The binder covered a largely hydrophobic, mostly helical surface of an archaeal DUF4443 domain-containing protein, extending from the amino terminus of the target sequence across several helices to its carboxyl end. The binder itself was a miniprotein of 68 residues that met this surface mainly through its first two helices. All structures were computed, and every effect on binding was a judgement drawn from a predicted interface, not a measurement.

The target sequence was: MTPLQLLNALVLVEREGPVGRRALSETLQLNDGVVRGLLERLAASKMALVTVKGVQLSKMGKESLRKLLRQLSIKKIISLEQSDLVPTNSAMGVHATKLYRPGMTGIVQRDEAIKAGAEGSITVAVLGKKLVIPPDNKSIAELAPKENARLRSELEPTDKDLIIIGFGKDPGRALAGALAAVLSLQKA

The starting binder, which served as the first parent sequence, was: MTYAQLLELLLRVLKIPFFLIQFFGGDYDIYYDDDNNRKIADWKNPEGEKIRIIYDMDTGDVEVEVRD

Computed backbone of the complex, before any changes:
């Protein structure tokens, strides 16, 4: 299990909890024994709660995840099923605050997303009040007006923010890709 | 962000370092500093980085030190 897979697991348990071990193992593409061991440790350390409906994060676990995401500049994660911006039905959007840098192209992010199991990622930048795709800064409002409205409504992004859209075969791979892409933006 | 940087963040925030060492793998030695009630791991992770983890058994706080 990698650090990225652990981060993915925490995010998925928060988003889908209460969740069964089998569903979590399938989505994360991890051995059932590995996921079982992780969840048992999280429960023993009071990070997670085991219920009759499955596993969910405890109050402490939610706070720890919130702290992790904040340190990674991640404000919100949303499902973007059937997005006009991506070739797959499954997509996940990660709202990263103030990570835009002049000259970015999104290529590094896409490459990292693919390494993590996604089919790709799209880097959306907020420049002023516009959502654009670097480096040619094509407008999302012109390319996909419904998606532009959804991103604005659900994320309320502001100038110099990024929205990383990971996409792939399923939501787990899409999420893994988007998170890997955001991690590629973090300073050493 | 590197593998090591994310790993350090997880170790510091989740406060379950010895379990995480088992999950991530690599080679480690664990010993106790009884004078300060601390559990210490010298760990070479799968990426080859040498990391010292200091777990305060009284507070649950985790210090992480990357070694050369």
């Amino acid at each position: 299990m990698t650090p990225l897979q652990l981060l993915n697991a925490l995010v998925l348990v928060e988003r889908e909890g209460p969740v069964g071990r089998r569903a979590l193992s399938e989505t994360l593409q991890l051995n059932d024994g590995v996921v079982r061991g992780l969840l048992e440790r999280l429960a023993a350390s009071k990070m997670a709660l085991v219920t009759v409906k499955g596993v969910q994060l405890s109050k402490m676990g939610k706070e720890s995840l919130r702290k992790l995401l904040r340190q990674l500049s991640i404000k919100k994660i949303i499902s973007l099923e059937q997005s006009d911006l991506v070739p797959t039905n499954s997509a996940m959007g990660v709202h990263a605050t103030k990570l835009y840098r002049p000259g970015m192209t999104g290529i590094v992010q896409r490459d990292e997303a693919i390494k993590a199991g996604a089919e790709g990622s799209i880097t959306v930048a907020v420049l002023g009040k516009k959502l654009v795709i670097p480096p040619d800064n094509k407008s999302i409002a012109e390319l996909a007006p419904k998606e532009n409205a959804r991103l604005r409504s659900e994320l309320e992004p502001t100038d110099k923010d990024l929205i990383i859209i990971g996409f792939g075969k399923d939501p787990g791979r899409a999420l893994a890709g988007a998170l890997a892409a955001v991690l590629s933006l973090q300073k050493a | 962000m590197t593998y090591a940087q994310l790993l350090e963040l997880l170790l510091r925030v989740l406060k379950i370092p010895f379990f995480l060492i088992q999950f991530f793998g690599g080679d480690y030695d664990i010993y106790y500093d009884d004078d300060n009630n601390r559990k210490i791991a010298d760990w070479k992770n799968p990426e080859g980085e040498k990391i010292r983890i200091i777990y305060d058994m009284d507070t649950g706080d985790v210090e992480v030190e990357v070694r050369d």

The first design changed glutamine 5 to asparagine in the binder's first helix, where Gln5 had rested against target Ala188. Predicted binding was on a par with the parent sequence. The shorter Asn5 made no lasting contact, while binder Val13 picked up target Lys67, so the contact with Ala188 appeared dispensable.

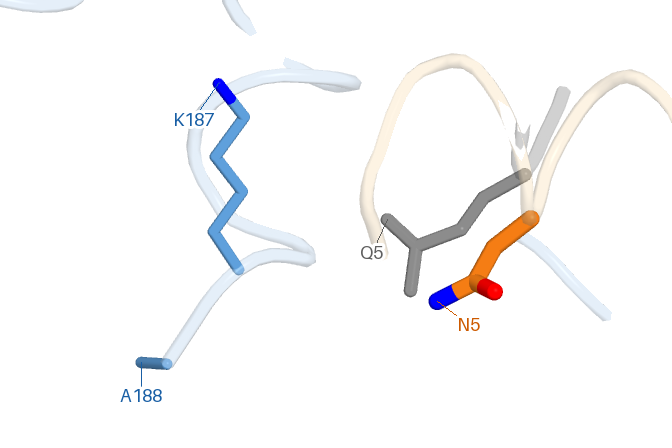
Glutamine 5 to asparagine beside target Lys187 and Ala188, with the old side chain gray, the new one orange and target residues blue. These views use one predicted model apiece and draw its polar contacts as dashes; only those that persist from model to model count as bonds in the text.

The next design combined tyrosine 3 to phenylalanine with phenylalanine 23 to tyrosine. Tyr3 had touched target Pro3, and Phe23, in the second helix, had lain against target Met1, Val34, Gly37 and Leu38. This sequence was predicted to bind more loosely, and it could not be placed reliably. A hydroxyl may have been unwelcome in the nonpolar site at position 23, although the two mutations could not be separated.

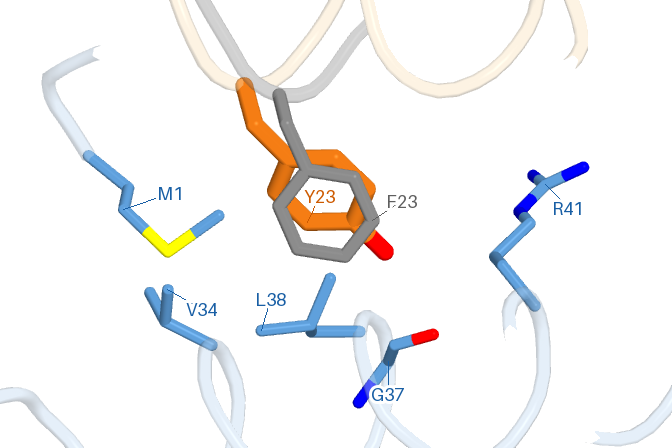
Phenylalanine 23 to tyrosine, with target Met1, Val34, Gly37, Leu38 and Arg41.

Leucine 14 to valine altered a first-helix residue that had contacted target Leu6 and Leu10. The variant was expected to bind worse, and its position on the target became uncertain. Valine, being shorter and less suited to a helix, probably failed to fill the space.

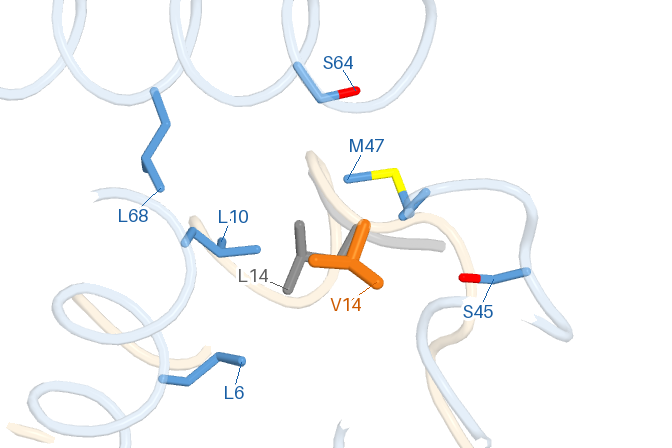
Leucine 14 to valine, with target Leu6, Leu10, Ser45, Met47, Ser64 and Leu68.

Leucine 9 to tryptophan was paired with phenylalanine 23 to arginine. Leu9 had lain along target Leu68, Gln71 and Leu72, and Phe23 in the site around target Leu38. Predicted affinity fell, and no dependable binding mode emerged. A positive charge in a nonpolar site near target Arg41 was a plausible cause, as was the bulk of tryptophan.

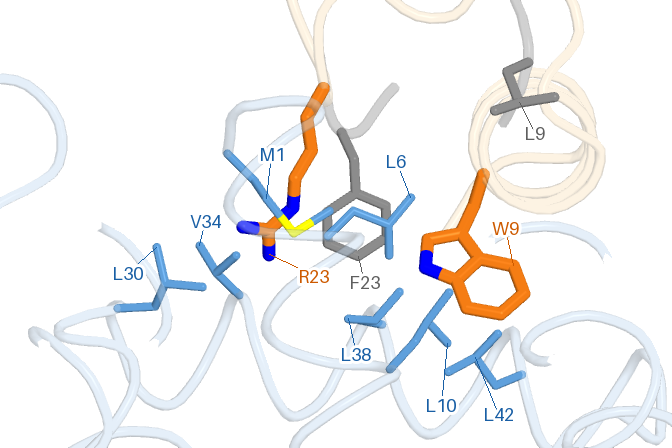
Phenylalanine 23 to arginine and leucine 9 to tryptophan, laid onto the earlier design's pose, with target Met1, Leu6, Leu10, Leu30, Val34, Leu38 and Leu42.

Phenylalanine 24 to leucine replaced a second-helix ring that had covered target Met1, Thr2, Pro3 and Leu6. The mutation was predicted to weaken binding, and the complex was left poorly defined. Hydrophobicity alone therefore seemed insufficient at this position.

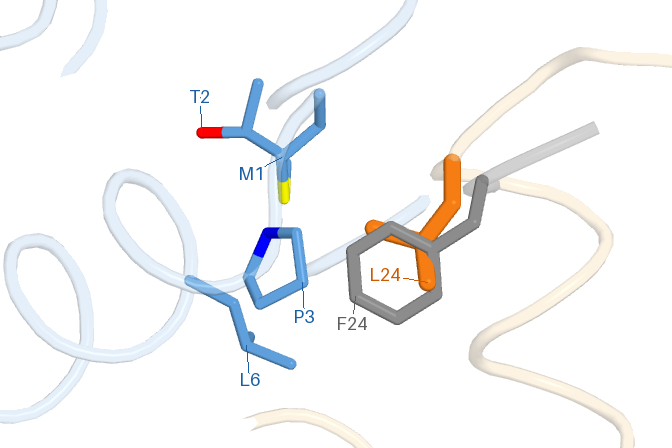
Phenylalanine 24 to leucine, with target Met1, Thr2, Pro3 and Leu6.

Leucine 9 to serine removed the side chain that had met target Leu68, Gln71 and Leu72. The modelled complex suggested little change in binding. Ser9 formed a hydrogen bond to target Gln71, which may have offset the lost packing, and binder Gln5 left target Ala188.

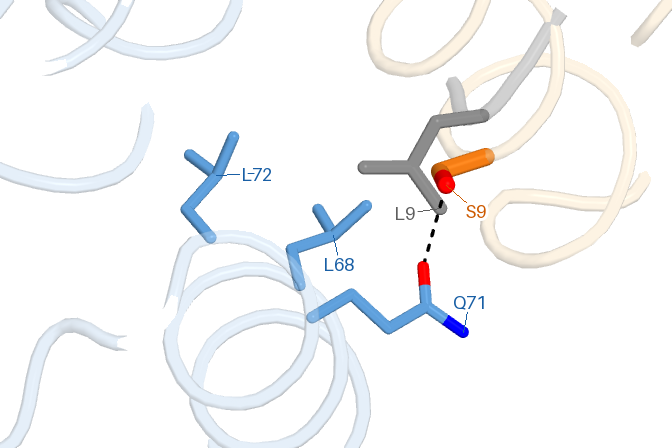
Leucine 9 to serine, with target Leu68, Gln71 and Leu72.

Another design joined phenylalanine 19 to aspartate with phenylalanine 23 to leucine. In the second helix, Phe19 had leaned on target Arg41, and Phe23 on target Met1, Val34, Gly37 and Leu38. The result was a large predicted gain, and this design became the parent sequence. Asp19 formed a salt bridge with Arg41. Leu23 contacted target Met1, Gly37, Leu38 and Arg41, and its backbone made a hydrogen bond with that of Met1. Binder Ile16 also reached target Leu42, while Phe24 lost target Leu6. Charge complementarity and a better-fitting hydrophobic side chain could each have contributed.

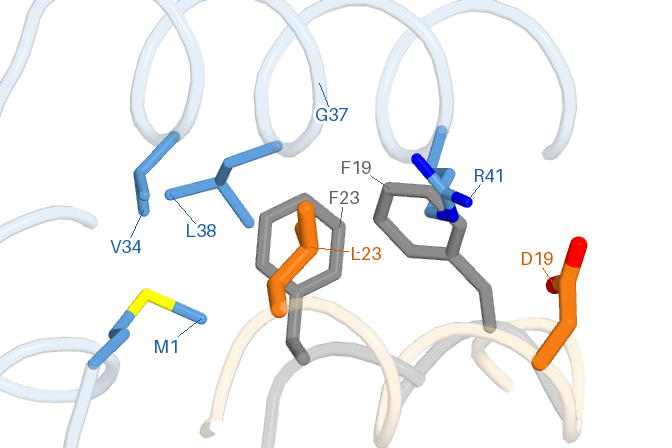
Phenylalanine 23 to leucine and phenylalanine 19 to aspartate, with target Met1, Val34, Gly37, Leu38 and Arg41.

Proline 46 to glutamate fell in a binder loop that made no consistent contact at this position. The sequence was predicted to bind with similar tightness. Glu46 likewise stayed clear of the target. Binder Asp19 exchanged its salt bridge with target Arg41 for a hydrogen bond involving the backbone, and Ile16 lost target Leu42, suggesting that neither contact was essential.

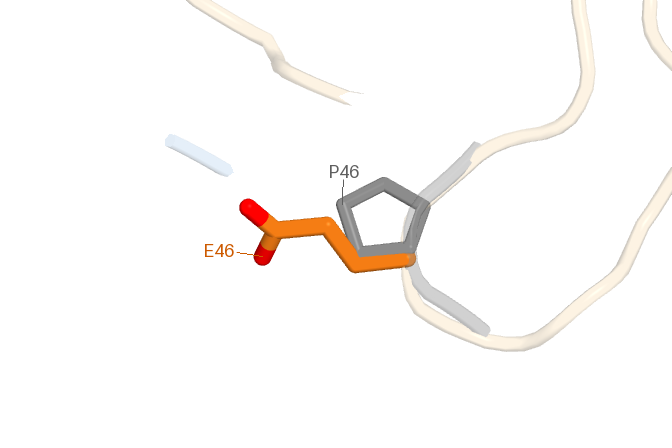
Proline 46 to glutamate, with no target residue near enough to be drawn.

Leucine 20 to glutamine was tested with leucine 23 to tyrosine. Leu20 had touched target Arg41, and Leu23 had occupied the neighbouring site by target Met1, Gly37 and Leu38. This variant was expected to bind less well. Gln20 still met Arg41, and Tyr23 kept the backbone hydrogen bond and its contacts with Gly37 and Arg41, but no longer packed against Met1 or Leu38. The Asp19 salt bridge and the Ile16 contact also vanished, although binder Leu14 and Phe24 regained target Leu6. Tyrosine seemed to fit poorly, but the glutamine may have shared the blame.

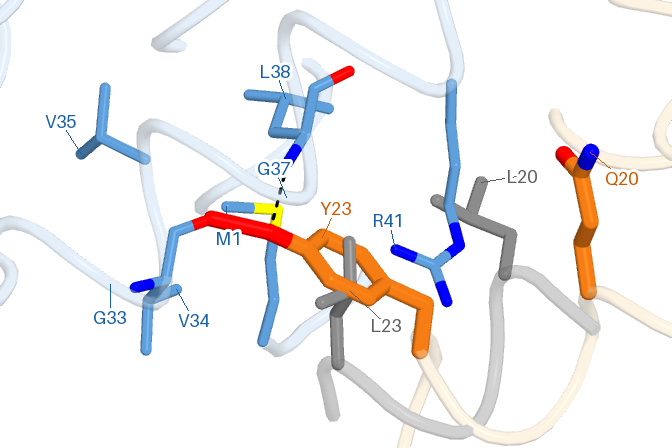
Leucine 23 to tyrosine and leucine 20 to glutamine, with target Met1, Gly33, Val34, Val35, Gly37, Leu38 and Arg41.

Phenylalanine 24 to leucine was then made in the newer parent sequence, where the ring lay on target Met1 and Pro3. Predicted affinity dropped sharply. Leu24 touched target Met1 and Thr2 but not Pro3, and binder Ile16 lost target Leu42. Aromatic rings stack well against proline, and leucine probably could not reproduce that interaction.

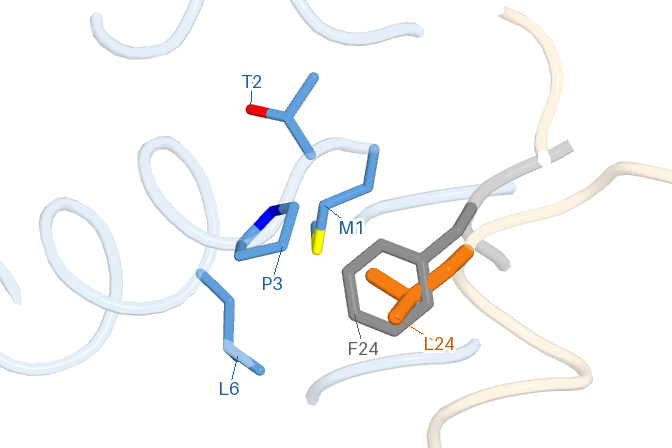
Phenylalanine 24 to leucine in the newer parent sequence, with target Met1, Thr2, Pro3 and Leu6.

The following design introduced glutamine 5 to glutamate and glutamine 22 to glutamate. Gln5 had contacted target Ala188, whereas Gln22, in the second helix, had only grazed target Arg41. The pair was predicted to strengthen binding and was carried forward in a new parent sequence. Glu5 had no persistent partner in this model, and Glu22 formed a salt bridge with Arg41. That bridge was the likelier explanation, though neither mutation was tested alone.

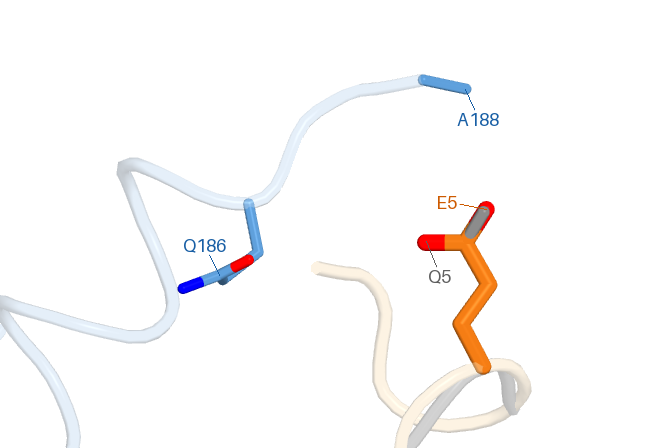
Glutamine 5 to glutamate, with target Gln186 and Ala188.

Leucine 6 to tyrosine accompanied isoleucine 16 to leucine. Binder Leu6 had sat among target Pro3, Leu4 and Leu183, and Ile16, in the loop between the helices, against target Leu42. The modelling indicated much looser binding, with no trustworthy placement. The ring may have crowded position 6, although the loop mutation could also have mattered.

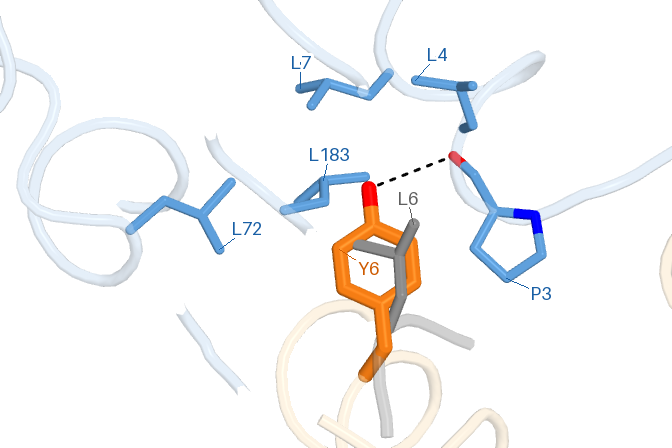
Leucine 6 to tyrosine, with target Pro3, Leu4, Leu7, Leu72 and Leu183.

Leucine 6 to tryptophan, in the same hydrophobic site, was combined with aspartate 19 to arginine; Asp19 by then made only marginal contact with target Arg41. The outcome was a large predicted loss, and the binder found no well-defined position. Crowding at position 6, repulsion between the arginines, or both could have accounted for it.

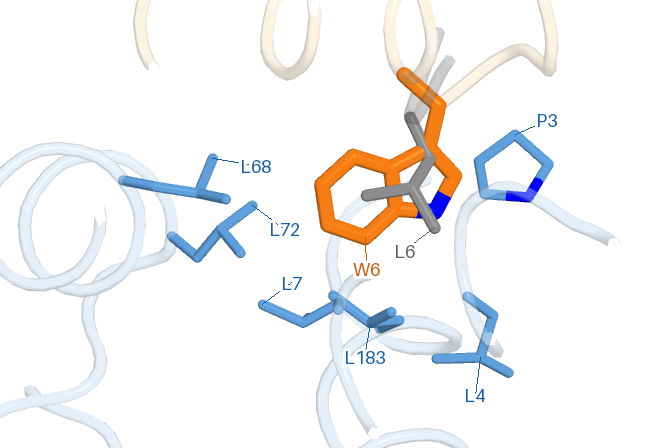
Leucine 6 to tryptophan, with target Pro3, Leu4, Leu7, Leu68, Leu72 and Leu183.

Leucine 14 to histidine was made alongside phenylalanine 24 to valine. Leu14 had met target Leu6 and Leu10, and Phe24 target Met1, Thr2 and Pro3. The sequence was predicted to bind far more loosely, and its docking was unresolved. Either a polar ring among leucines or the loss of the aromatic cover over Pro3 might have been enough.

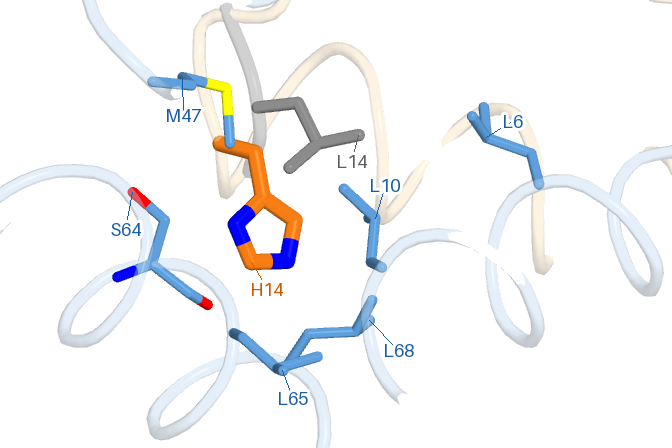
Leucine 14 to histidine, with target Leu6, Leu10, Met47, Ser64, Leu65 and Leu68.

Leucine 10 to tryptophan came with isoleucine 16 to tyrosine. Binder Leu10 had contacted target Pro3, Leu6, Leu7 and Leu68, and Ile16 target Leu42. Binding was expected to remain about the same, but the binder shifted. Trp10 lay against target Leu10, Met47, Ser64 and Leu68, while Tyr16 had no stable contact. Binder Tyr3 gained hydrogen bonds to the backbone of target Met1 and Thr2, whereas binder Met1 lost target Leu72 and its backbone bonds to Leu183 and Gln186. The new contacts apparently balanced those given up.

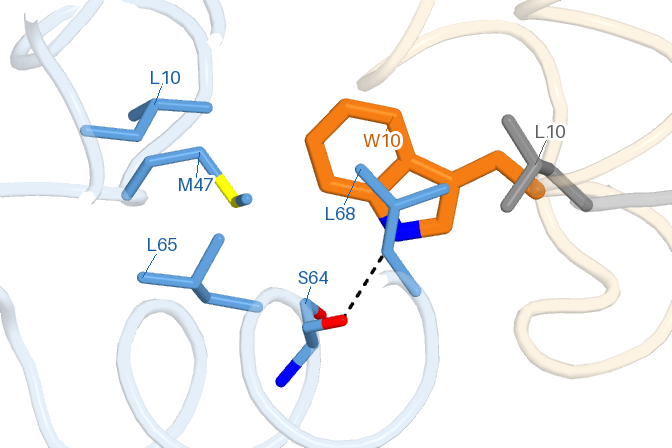
Leucine 10 to tryptophan, with the old binder laid onto the new pose, beside target Leu10, Met47, Ser64, Leu65 and Leu68.

Leucine 14 to methionine again altered the residue facing target Leu6 and Leu10. Predicted affinity rose, and this design became the parent sequence. Met14 retained target Leu10 and exchanged Leu6 for Ser64 and Leu68. Binder Leu23 gained target Val34, and binder Leu10 lost target Leu68. The long, flexible side chain probably spanned the gap between target helices better than leucine or valine had.

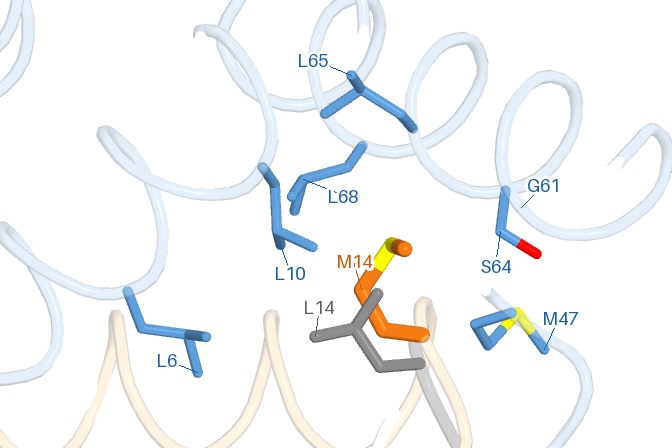
Leucine 14 to methionine, with target Leu6, Leu10, Met47, Gly61, Ser64, Leu65 and Leu68.

Phenylalanine 24 to histidine changed the ring that covered target Met1, Thr2 and Pro3. It was predicted to weaken binding greatly, and no reliable complex was obtained. Together with the leucine results, this suggested that the site needed a ring that was also large and nonpolar.

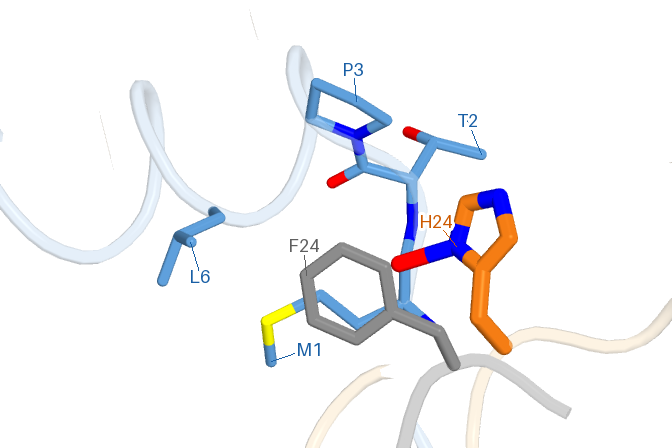
Phenylalanine 24 to histidine, with target Met1, Thr2, Pro3 and Leu6.

The best design overall carried glutamine 5 to glutamate, leucine 14 to methionine, phenylalanine 19 to aspartate, glutamine 22 to glutamate and phenylalanine 23 to leucine. Its interface was modelled with confidence, and it was predicted to bind far better than the starting binder.

Its sequence was: MTYAELLELLLRVMKIPFDLIELFGGDYDIYYDDDNNRKIADWKNPEGEKIRIIYDMDTGDVEVEVRD

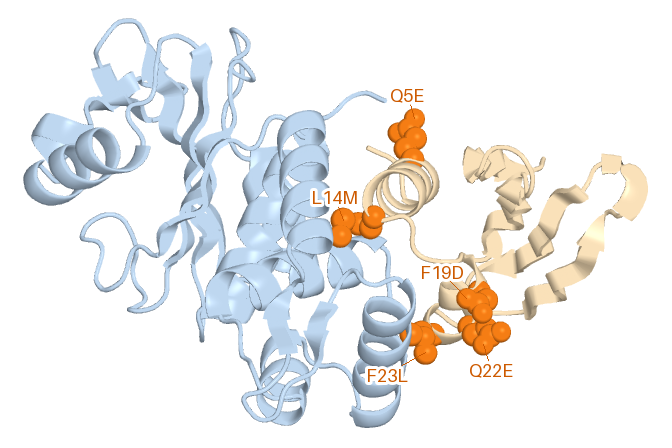
The whole final complex, with the target pale blue, the binder pale orange and the side chains that differ from the start as orange spheres.

In sum, the predictions favored a closely fitted hydrophobic interface with negative charge beside target Arg41. The clearest preferences were for phenylalanine at binder position 24, over target Met1 and Pro3, and methionine at 14, between target Leu10 and Leu68. Paired mutations pointed, less firmly, to leucine at 23 against target Leu38, leucine at 6 against target Pro3 and Leu183, and acidic residues at 19 and 22, of which Glu22 held the salt bridge in the final model. Binder Met1, Leu10 and Val13 completed the main contacts, while positions 5, 9 and 46 tolerated some change. The predictions disfavored smaller or polar residues at 24 and valine at 14 and, with the uncertainty of paired mutations, histidine at 14, large rings at 6, tyrosine at 23, and arginine at 19 or 23.